# Mutating a minibinder against a Bacillaceae helix-turn-helix protein

A protein surface that mixes oily, aromatic side chains with positively charged ones poses an awkward chemical problem. Covering the oily groups is favorable, but burying a charge without a partner is costly. The target here, a sigma factor-like helix-turn-helix DNA-binding protein from Bacillaceae, presented such a surface across its helices and loops.

Target sequence: MKIERLRDNNIKINGMSKDEVILYLMNKYGEEIKRFVYFLTVDWDQAADITQQTFIEVYQELDRAFKHPSIRYFIYSMSIQKVKERNRWTFTRELFVSYSFRSNEEILNEDQLLYEAIINLPVRYKEIITLIYYCNFSVEEVSGLLSTKKSRVMSLLDKGKGRLQRSLETQGGDFSWEII

Starting minibinder, 76 residues: SEEEKLEKAKELKDQLEEADDADDPKKMAEIIKEFIKVFRELFAIVTSKDIFDQLIDLAVDARDIYADEIKEVLKQ

This is the structural model for those sequences.
């Protein structure tokens, strides 16, 4: 395999082995991917497992990953795909067995209240909010990542922000979008 | 056919998203009834893994939209 420099990443990877490249990518992006997946799954063990699966797939698809203008975008795209695969499995199990469930009990300073409010949003809202505000993707990039029309991305963003604002006001804190 | 039923399920999911954007819960309820009907019909006959996976993805998305609408109605 030949690895060529990617413009978007400004990374000199020529002469690195495939194993060296994946270790570099895991060190650089592993924590942000795990945090992103945790927002979606609300399960730290599941987020760790999905993150591992993501980088295994990136390793297997490394030539394709380096053809993409943004390796970071490619890794997020892969993590979203792995979450979808997990969701299919969970849904299919539910068709045949009792609903399985997981819970989270966390606390409780003001930063933790915002974090908890985001985690409790419906998935469609927190995907959009997380990708735009924490991961700094544009609306256009999010539209591609989620295979969702830009108009719907904007609608979900507006509704999600409104819902988050109402949740935080119910908890008694003043909230400003300037903090996000 | 499997392909025809999958295409219908995709159309219904698109319509559900449009109704969600428009905040039209009565329309959403109508669409989800038809989606469930198509889901059951396709699920019963599907043999393609690709079509099966797409159907399940559509159902997961629809449940996220539909469950949220039910919760909002109950809050009122």
């Amino acid at each position: 395999m030949k690895i060529e420099r990617l413009r978007d990443n400004n990374i000199k990877i020529n002469g690195m082995s495939k194993d060296e490249v994946i270790l570099y990518l895991m060190n650089k992006y592993g924590e942000e991917i795990k945090r992103f997946v945790y927002f979606l799954t609300v399960d730290w063990d599941q987020a760790a497992d999905i993150t591992q699966q993501t980088f295994i797939e990136v390793y297997q698809e490394l030539d394709r990953a380096f053809k993409h203008p943004s390796i970071r975008y490619f890794i997020y795209s892969m993590s979203i795909q792995k979450v979808k695969e997990r969701n299919r499995w969970t849904f299919t199990r539910e068709l045949f067995v009792s609903y399985s469930f997981r819970s989270n009990e966390e606390i409780l300073n003001e930063d933790q209240l915002l974090y908890e409010a985001i985690i409790n949003l419906p998935v469609r809202y927190k995907e959009i909010i997380t990708l735009i505000y924490y991961c700094n993707f544009s609306v256009e990039e999010v539209s591609g990542l989620l295979s969702t029309k830009k108009s719907r991305v904007m609608s979900l963003l507006d509704k999600g922000k409104g819902r988050l604002q109402r949740s935080l006001e119910t908890q008694g804190g003043d909230f400003s979008w300037e903090i996000i | 056919s499997e392909e025809e039923k999958l295409e219908k399920a995709k159309e219904l999911k698109d319509q559900l998203e449009e109704a969600d954007d428009a905040d039209d819960p009565k329309k959403m309820a109508e669409i989800i009834k038809e989606f469930i009907k198509v889901f059951r019909e396709l699920f019963a006959i599907v043999t393609s893994k690709d079509i099966f996976d797409q159907l399940i993805d559509l159902a997961v998305d629809a449940r996220d939209i539909y469950a949220d609408e039910i919760k909002e109605v109950l809050k009122q």

Every structure and every gain, loss or neutral effect described here was estimated by computation, not measured. Each step applied mutations to the current lead, the best binder so far. The first lead was the starting design, which had no reliably modelled position on the target.

## Step 1: D20E/D57M

D20E/D57M was predicted to be harmful. It lengthened an acid in the binder's first helix and replaced one in the third with methionine. Neither version docked convincingly, so contacts offered no explanation.

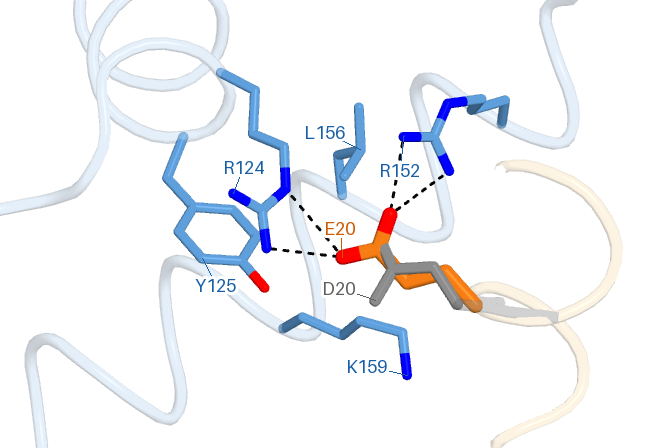
D20E near the target's Arg124, Arg152 and Lys159, with the old side chain gray, the new one orange and target residues blue, as in all close-ups. The close-ups each come from a single predicted structure, whose polar contacts are dashed; the discussion ignores those that don't recur across predictions.

## Step 2: E17A/D57G/I65Q

E17A/D57G/I65Q was also predicted to be harmful. It removed two acids from the binder and made position 65 polar. The placement remained uncertain, leaving the cause unclear.

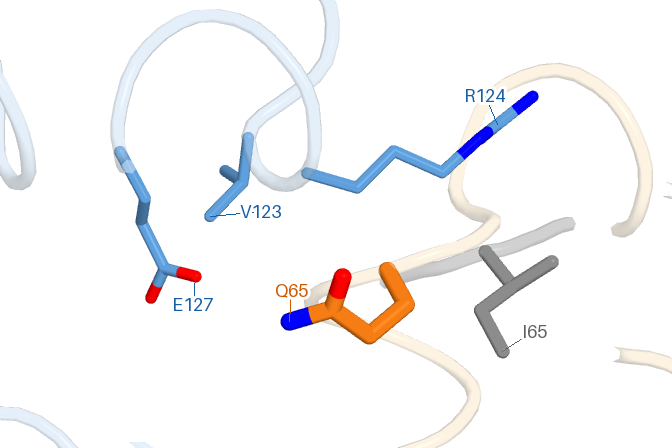
I65Q near the target's Val123, Arg124 and Glu127, with the old binder laid onto the new pose.

## Step 3: E17R/R63K/D68Y

The prediction for E17R/R63K/D68Y was harmful. Reversing one charge, swapping one base for another and trading an acid for a ring produced no dependable interface to interpret.

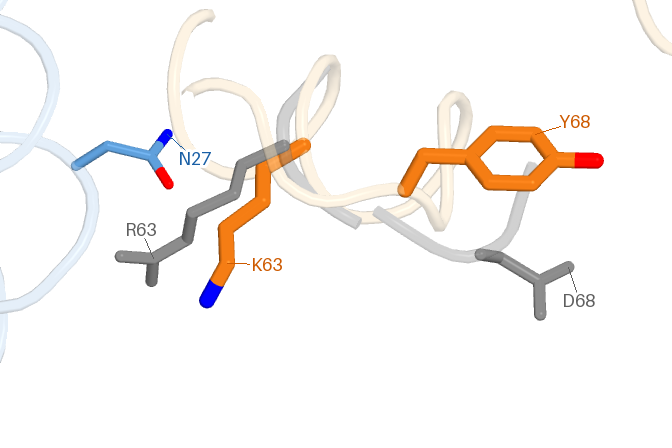
R63K/D68Y and the target's Asn27, with the old binder laid onto the new pose.

## Step 4: F43M/D57L

F43M/D57L was predicted to be harmful. Flexible methionine replaced a ring in the binder's second helix, and leucine replaced an acid in the third. With still no settled pose, the starting design remained the lead.

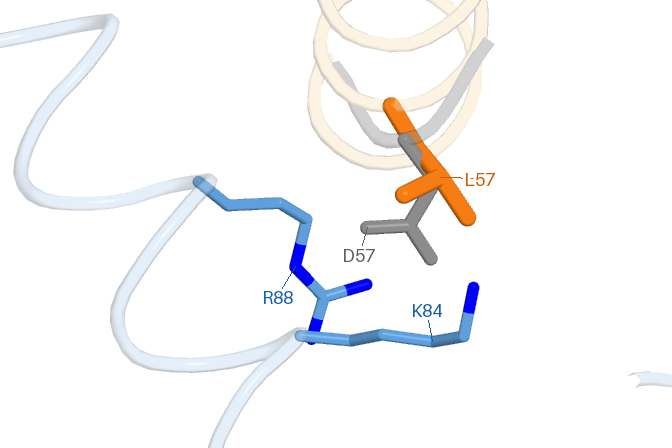
D57L beside the target's Lys84 and Arg88.

## Step 5: F43L/F52Y

F43L/F52Y was predicted to be helpful, and a well-defined complex appeared. The binder's Leu43, in the second helix, grazed the target's Leu95. Tyr52, in the third, hydrogen-bonded to the target's Thr92. Its added hydroxyl may have helped fix the orientation, although neither mutation was tested alone. This variant became the current lead.

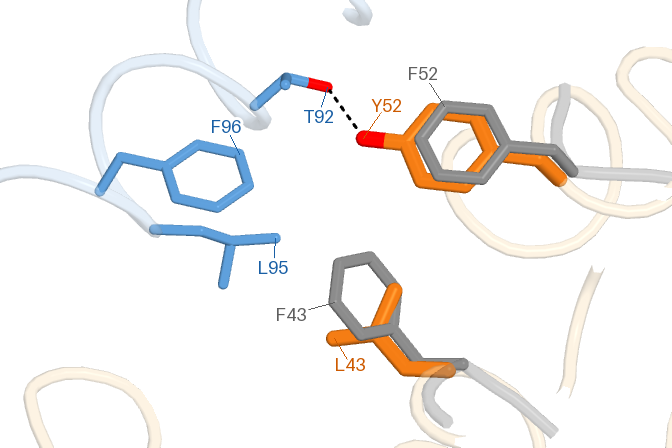
F43L/F52Y with the target's Thr92, Leu95 and Phe96.

## Step 6: D53E/V60A/L74F

D53E/V60A/L74F was predicted to be harmful, and the pose became uncertain. In the lead's third helix, Asp53 formed a salt bridge with the target's Arg88, Val60 rested against its Asn87 and Phe91, and Leu74 made no consistent contact. A longer acid and a smaller hydrophobic group may both have fitted less well.

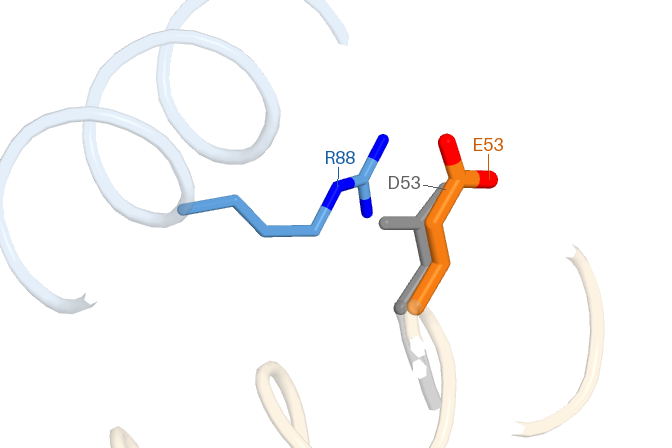
D53E beside the target's Arg88.

## Step 7: R40Y/A59G

R40Y/A59G was predicted to be harmless, with no clear gain. The binder's Arg40 had made no lasting contact, whereas Tyr40 lay against the target's Leu95 and Phe96. Gly59 only brushed the target's Phe91 and Phe96, where Ala59 had packed against Phe91.

The binder shifted, bringing its Phe35, Ile36 and Phe39 onto Phe96 but losing hydrogen bonds to the target's Arg152, Ser155 and Thr92. Gains and losses apparently cancelled, and the lead was unchanged.

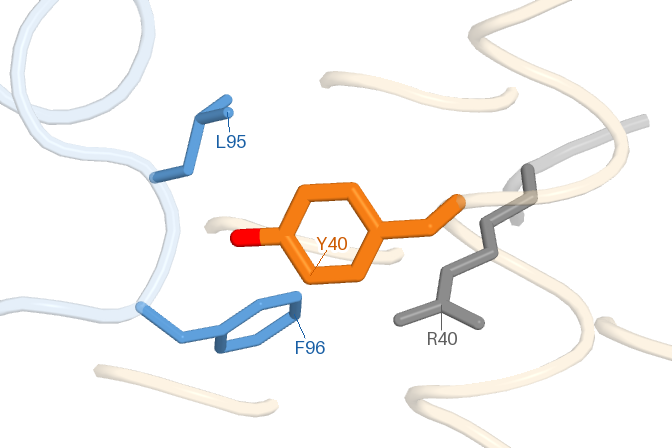
R40Y with the target's Leu95 and Phe96.

## Step 8: E18N/D20W/D23S

E18N/D20W/D23S was predicted to be very harmful, leaving no reliable pose. The binder's Glu18 had only skimmed the target's Lys149, but Asp20 had paired with its Arg124 and Arg152, and Asp23, in a loop, with its Lys159. Stripping acids from this basic patch probably removed an anchor, and tryptophan may have added crowding.

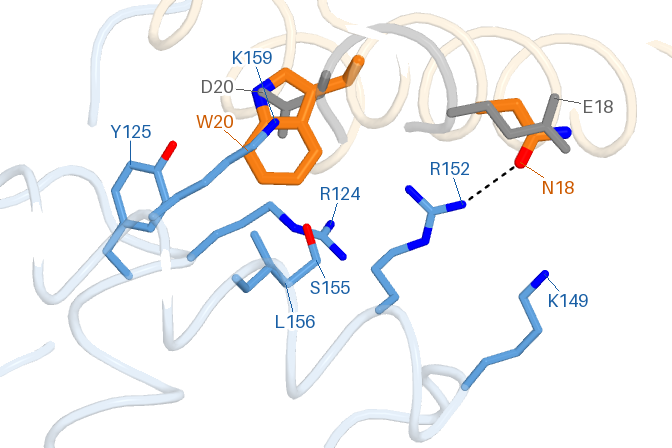
E18N/D20W near the target's Arg124, Lys149, Arg152 and Lys159.

## Step 9: E17Q/L74V

For E17Q/L74V, too, the prediction was strongly harmful, with no secure docking. The binder's Glu17 had held the target's Arg152 through packing, a backbone hydrogen bond and a salt bridge. Glutamine kept the shape but lacked the charge, a plausible cause. Leu74 had no regular target contact, though valine could have weakened its helix.

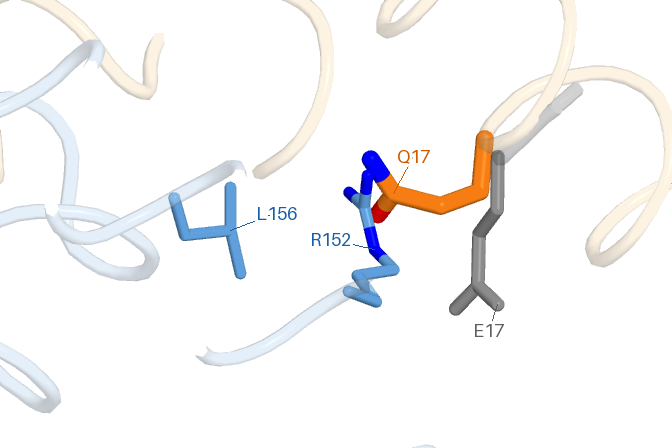
E17Q near the target's Arg152 and Leu156, with the variant laid onto the earlier design's pose.

## Step 10: E17L/D53N/D64N

E17L/D53N/D64N was predicted to be harmful. The three binder acids had formed salt bridges with the target's Arg152, Arg88 and Arg124, respectively, and Asp64 had also hydrogen-bonded to the backbone of its Val123 and Arg124. Neutralizing all three together may explain why the pose was lost.

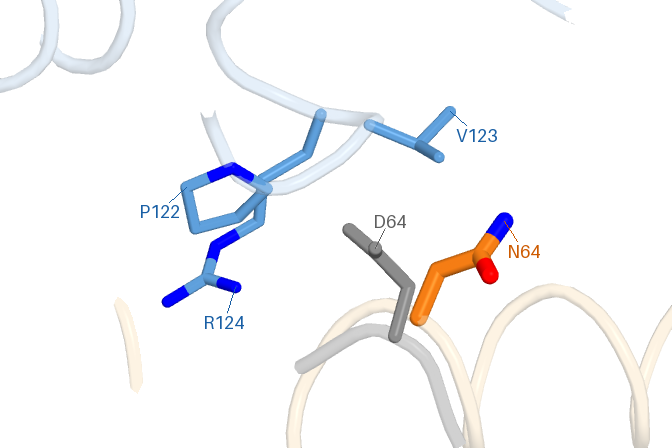
D64N with the target's Pro122, Val123 and Arg124.

## Step 11: E17L/F39W/D64S

E17L/F39W/D64S was predicted to be severely harmful, again without a trustworthy pose. It removed two of the same acids and enlarged the binder's Phe39, which had nestled against the target's Phe91 and Leu95. Crowding may have compounded the lost charge, but the effects could not be separated.

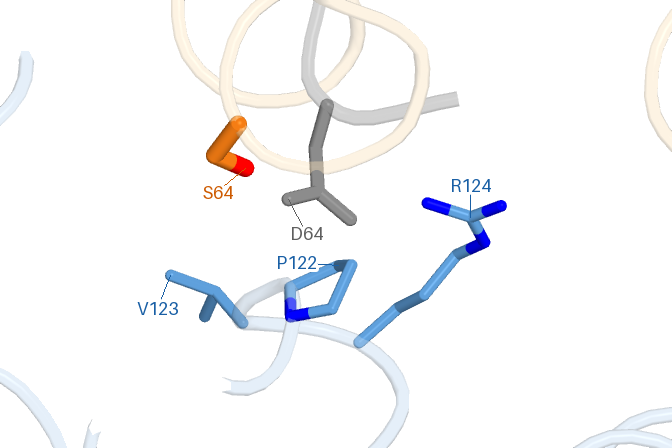
D64S near the target's Pro122, Val123 and Arg124, with the variant laid onto the earlier design's pose.

## Step 12: R63Q/I65Q

The pair R63Q/I65Q was predicted to be harmful and left the placement in doubt. The binder's Arg63 had lain against the target's Phe91 and paired with its Glu94, while Ile65 packed against its Arg124. Polar glutamines may have suited these packing positions poorly.

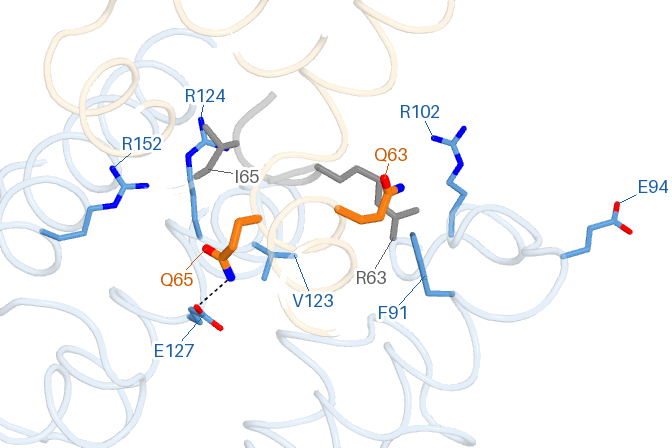
R63Q/I65Q near the target's Phe91, Glu94 and Arg124.

## Step 13: R40Y/D64V/I65M

R40Y/D64V/I65M was predicted to be helpful. The binder's Tyr40 again reached the target's Leu95 and Phe96, where arginine had made no steady contact. Val64 gave up the aspartate's polar bonds and packed against the target's Asn87, Phe101 and Val123. Met65 kept isoleucine's contact with the target's Arg124, adding a backbone hydrogen bond to it and packing against Val123.

As the pose shifted, the binder's Phe35 met the target's Phe96, and Asp20 settled against its Arg124 and Arg152. Glu17 lost its salt bridge, Tyr52 its hydrogen bond and Asp53 its packing. Broader hydrophobic contact seemingly outweighed these losses, and all three mutations entered the current lead.

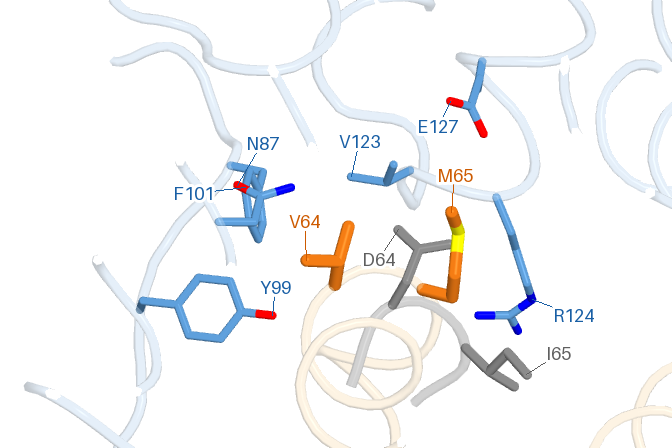
D64V/I65M with the target's Asn87, Phe101, Val123 and Arg124, the old binder laid onto the new pose.

## Step 14: D53F/D68N

D53F/D68N was predicted to be very harmful. The binder's Asp53 and Asp68 had formed salt bridges with the target's Arg88 and Arg102. Neither replacement could balance an arginine's charge, which probably explains why no firm pose survived.

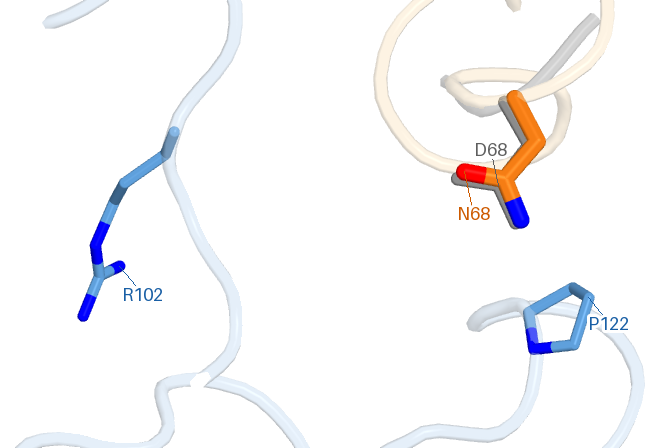
D68N beside the target's Arg102 and Pro122.

## Step 15: A59G/I70V

A59G/I70V was predicted to be strongly harmful, and the docking became unreliable. The binder's Ala59 had touched the target's Phe91 and Phe96, and Ile70 had also met Phe96. Each mutation removed just one carbon, so these contacts did not readily explain so large a loss.

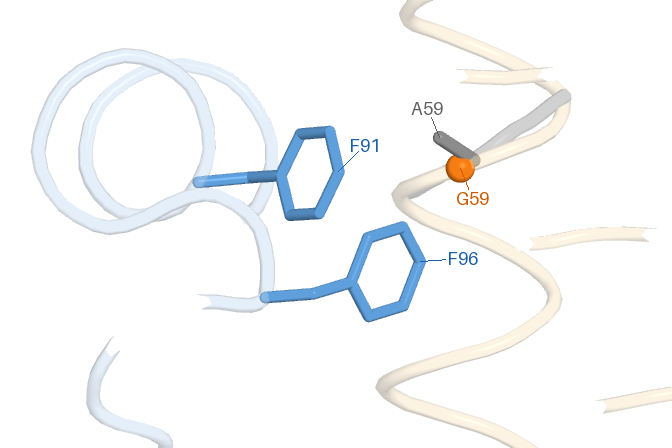
A59G with the target's Phe91 and Phe96.

## Step 16: D21L/F35R/I56L

The prediction for D21L/F35R/I56L was severely harmful, with no defined pose. The binder's Asp21 had bonded to the target's Arg152 and Ser155, Phe35 had leaned on its Phe96, and Ile56 on its Arg88 and Phe91. An oily group facing polar partners and a charge in a hydrophobic cluster were likely mismatches, and leucine also altered the branching at position 56.

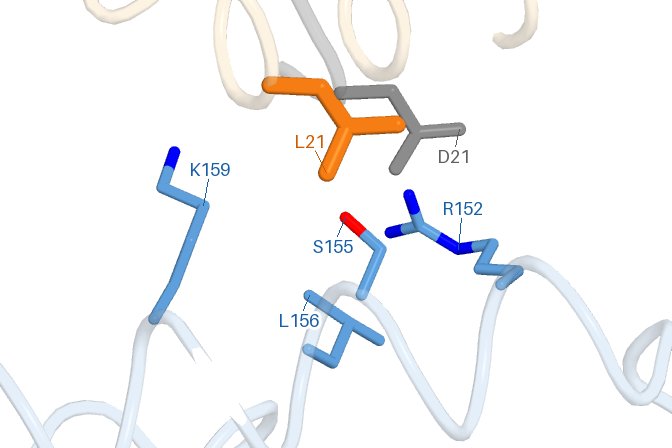
D21L near the target's Arg152, Ser155 and Lys159.

## Step 17: A59G/R63A

A59G/R63A was predicted to be very helpful. The binder's Gly59 only brushed the target's Phe91 and Phe96, against which alanine had packed. Ala63 lost the arginine's salt bridge to the target's Glu94 and its hydrogen bond to the Leu95 backbone, yet still packed against Phe91, Phe96 and Tyr99.

Two small residues, one helical turn apart, may have let the third helix sit more comfortably against these rings. A59G had now appeared in neutral, harmful and helpful combinations, so its effect could not be judged apart from its partners. The pair joined the current lead.

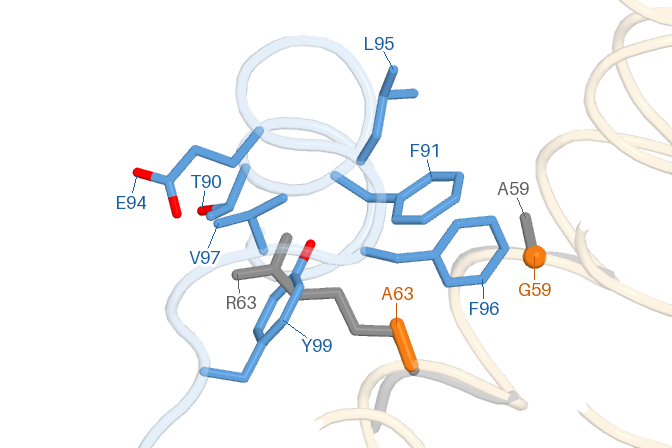
A59G/R63A with the target's Phe91, Glu94, Leu95, Phe96 and Tyr99.

## Step 18: Y40G/I56W

Y40G/I56W was predicted to be highly harmful, leaving no credible pose. Glycine removed the binder ring that had covered the target's Leu95 and Phe96. Tryptophan added bulk where Ile56 had fitted against the target's Arg88 and Phe91. A gap, crowding or both could have been responsible.

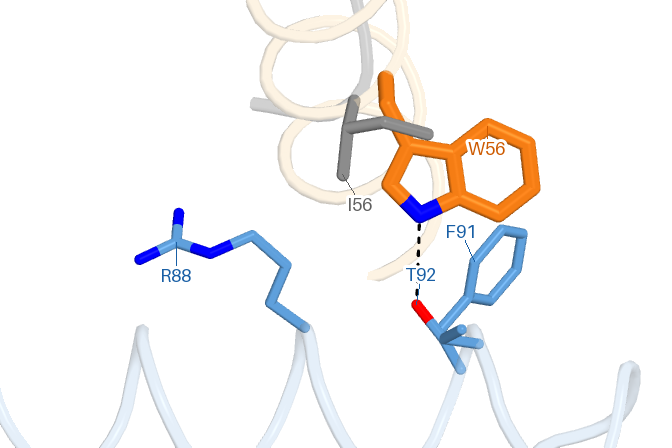
I56W with the target's Arg88, Phe91 and Thr92.

## The resulting design

The best design came from step 17 and carried R40Y/F43L/F52Y/A59G/R63A/D64V/I65M. It was predicted to be far better than the start, with a confidently modelled interface.

Final sequence: SEEEKLEKAKELKDQLEEADDADDPKKMAEIIKEFIKVFYELLAIVTSKDIYDQLIDLGVDAAVMYADEIKEVLKQ

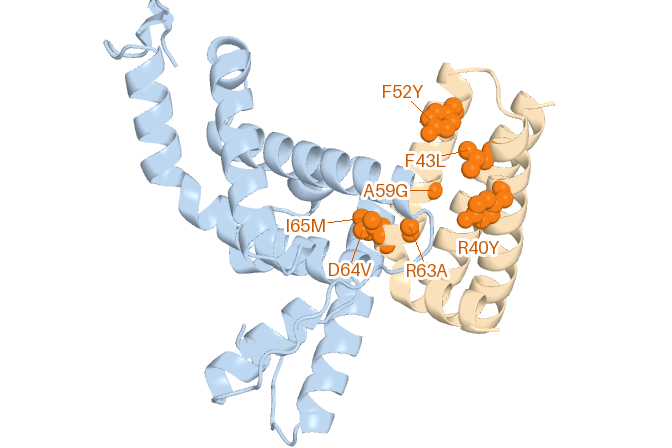
The whole final complex, with the target pale blue, the binder pale orange and side chains that differ from the start as orange spheres.

## What this target wants from a binder

The predictions favored a hydrophobic center around the target's Phe91, Leu95 and Phe96, covered by the binder's Phe35, Ile36, Phe39, Tyr40, Ile56, Val60, Ile70 and Leu74. Small residues at binder positions 59 and 63 suited this center when introduced together. Nearby, nonpolar Val64 and Met65 covered the target's Val123, while Val64 and Ala67 met its Phe101.

Around that center, the models favored acids facing the target's bases. The binder's Asp20, Asp21 and Asp23 served the Arg124, Arg152 and Lys159 patch, supported by Glu17, Tyr66 and Glu69. Binder Asp53 and Asp57 paired with the target's Arg88, and Asp68 with its Arg102.

The predictions disfavored combinations that replaced these acids, put tryptophan at binder positions 20, 39 or 56, or introduced arginine at 35 or glutamine at 65. Not every salt bridge needed saving, since those at positions 63 and 64 were given up in helpful steps that kept or extended hydrophobic packing. Because every step changed several residues, these preferences describe combinations more securely than single mutations.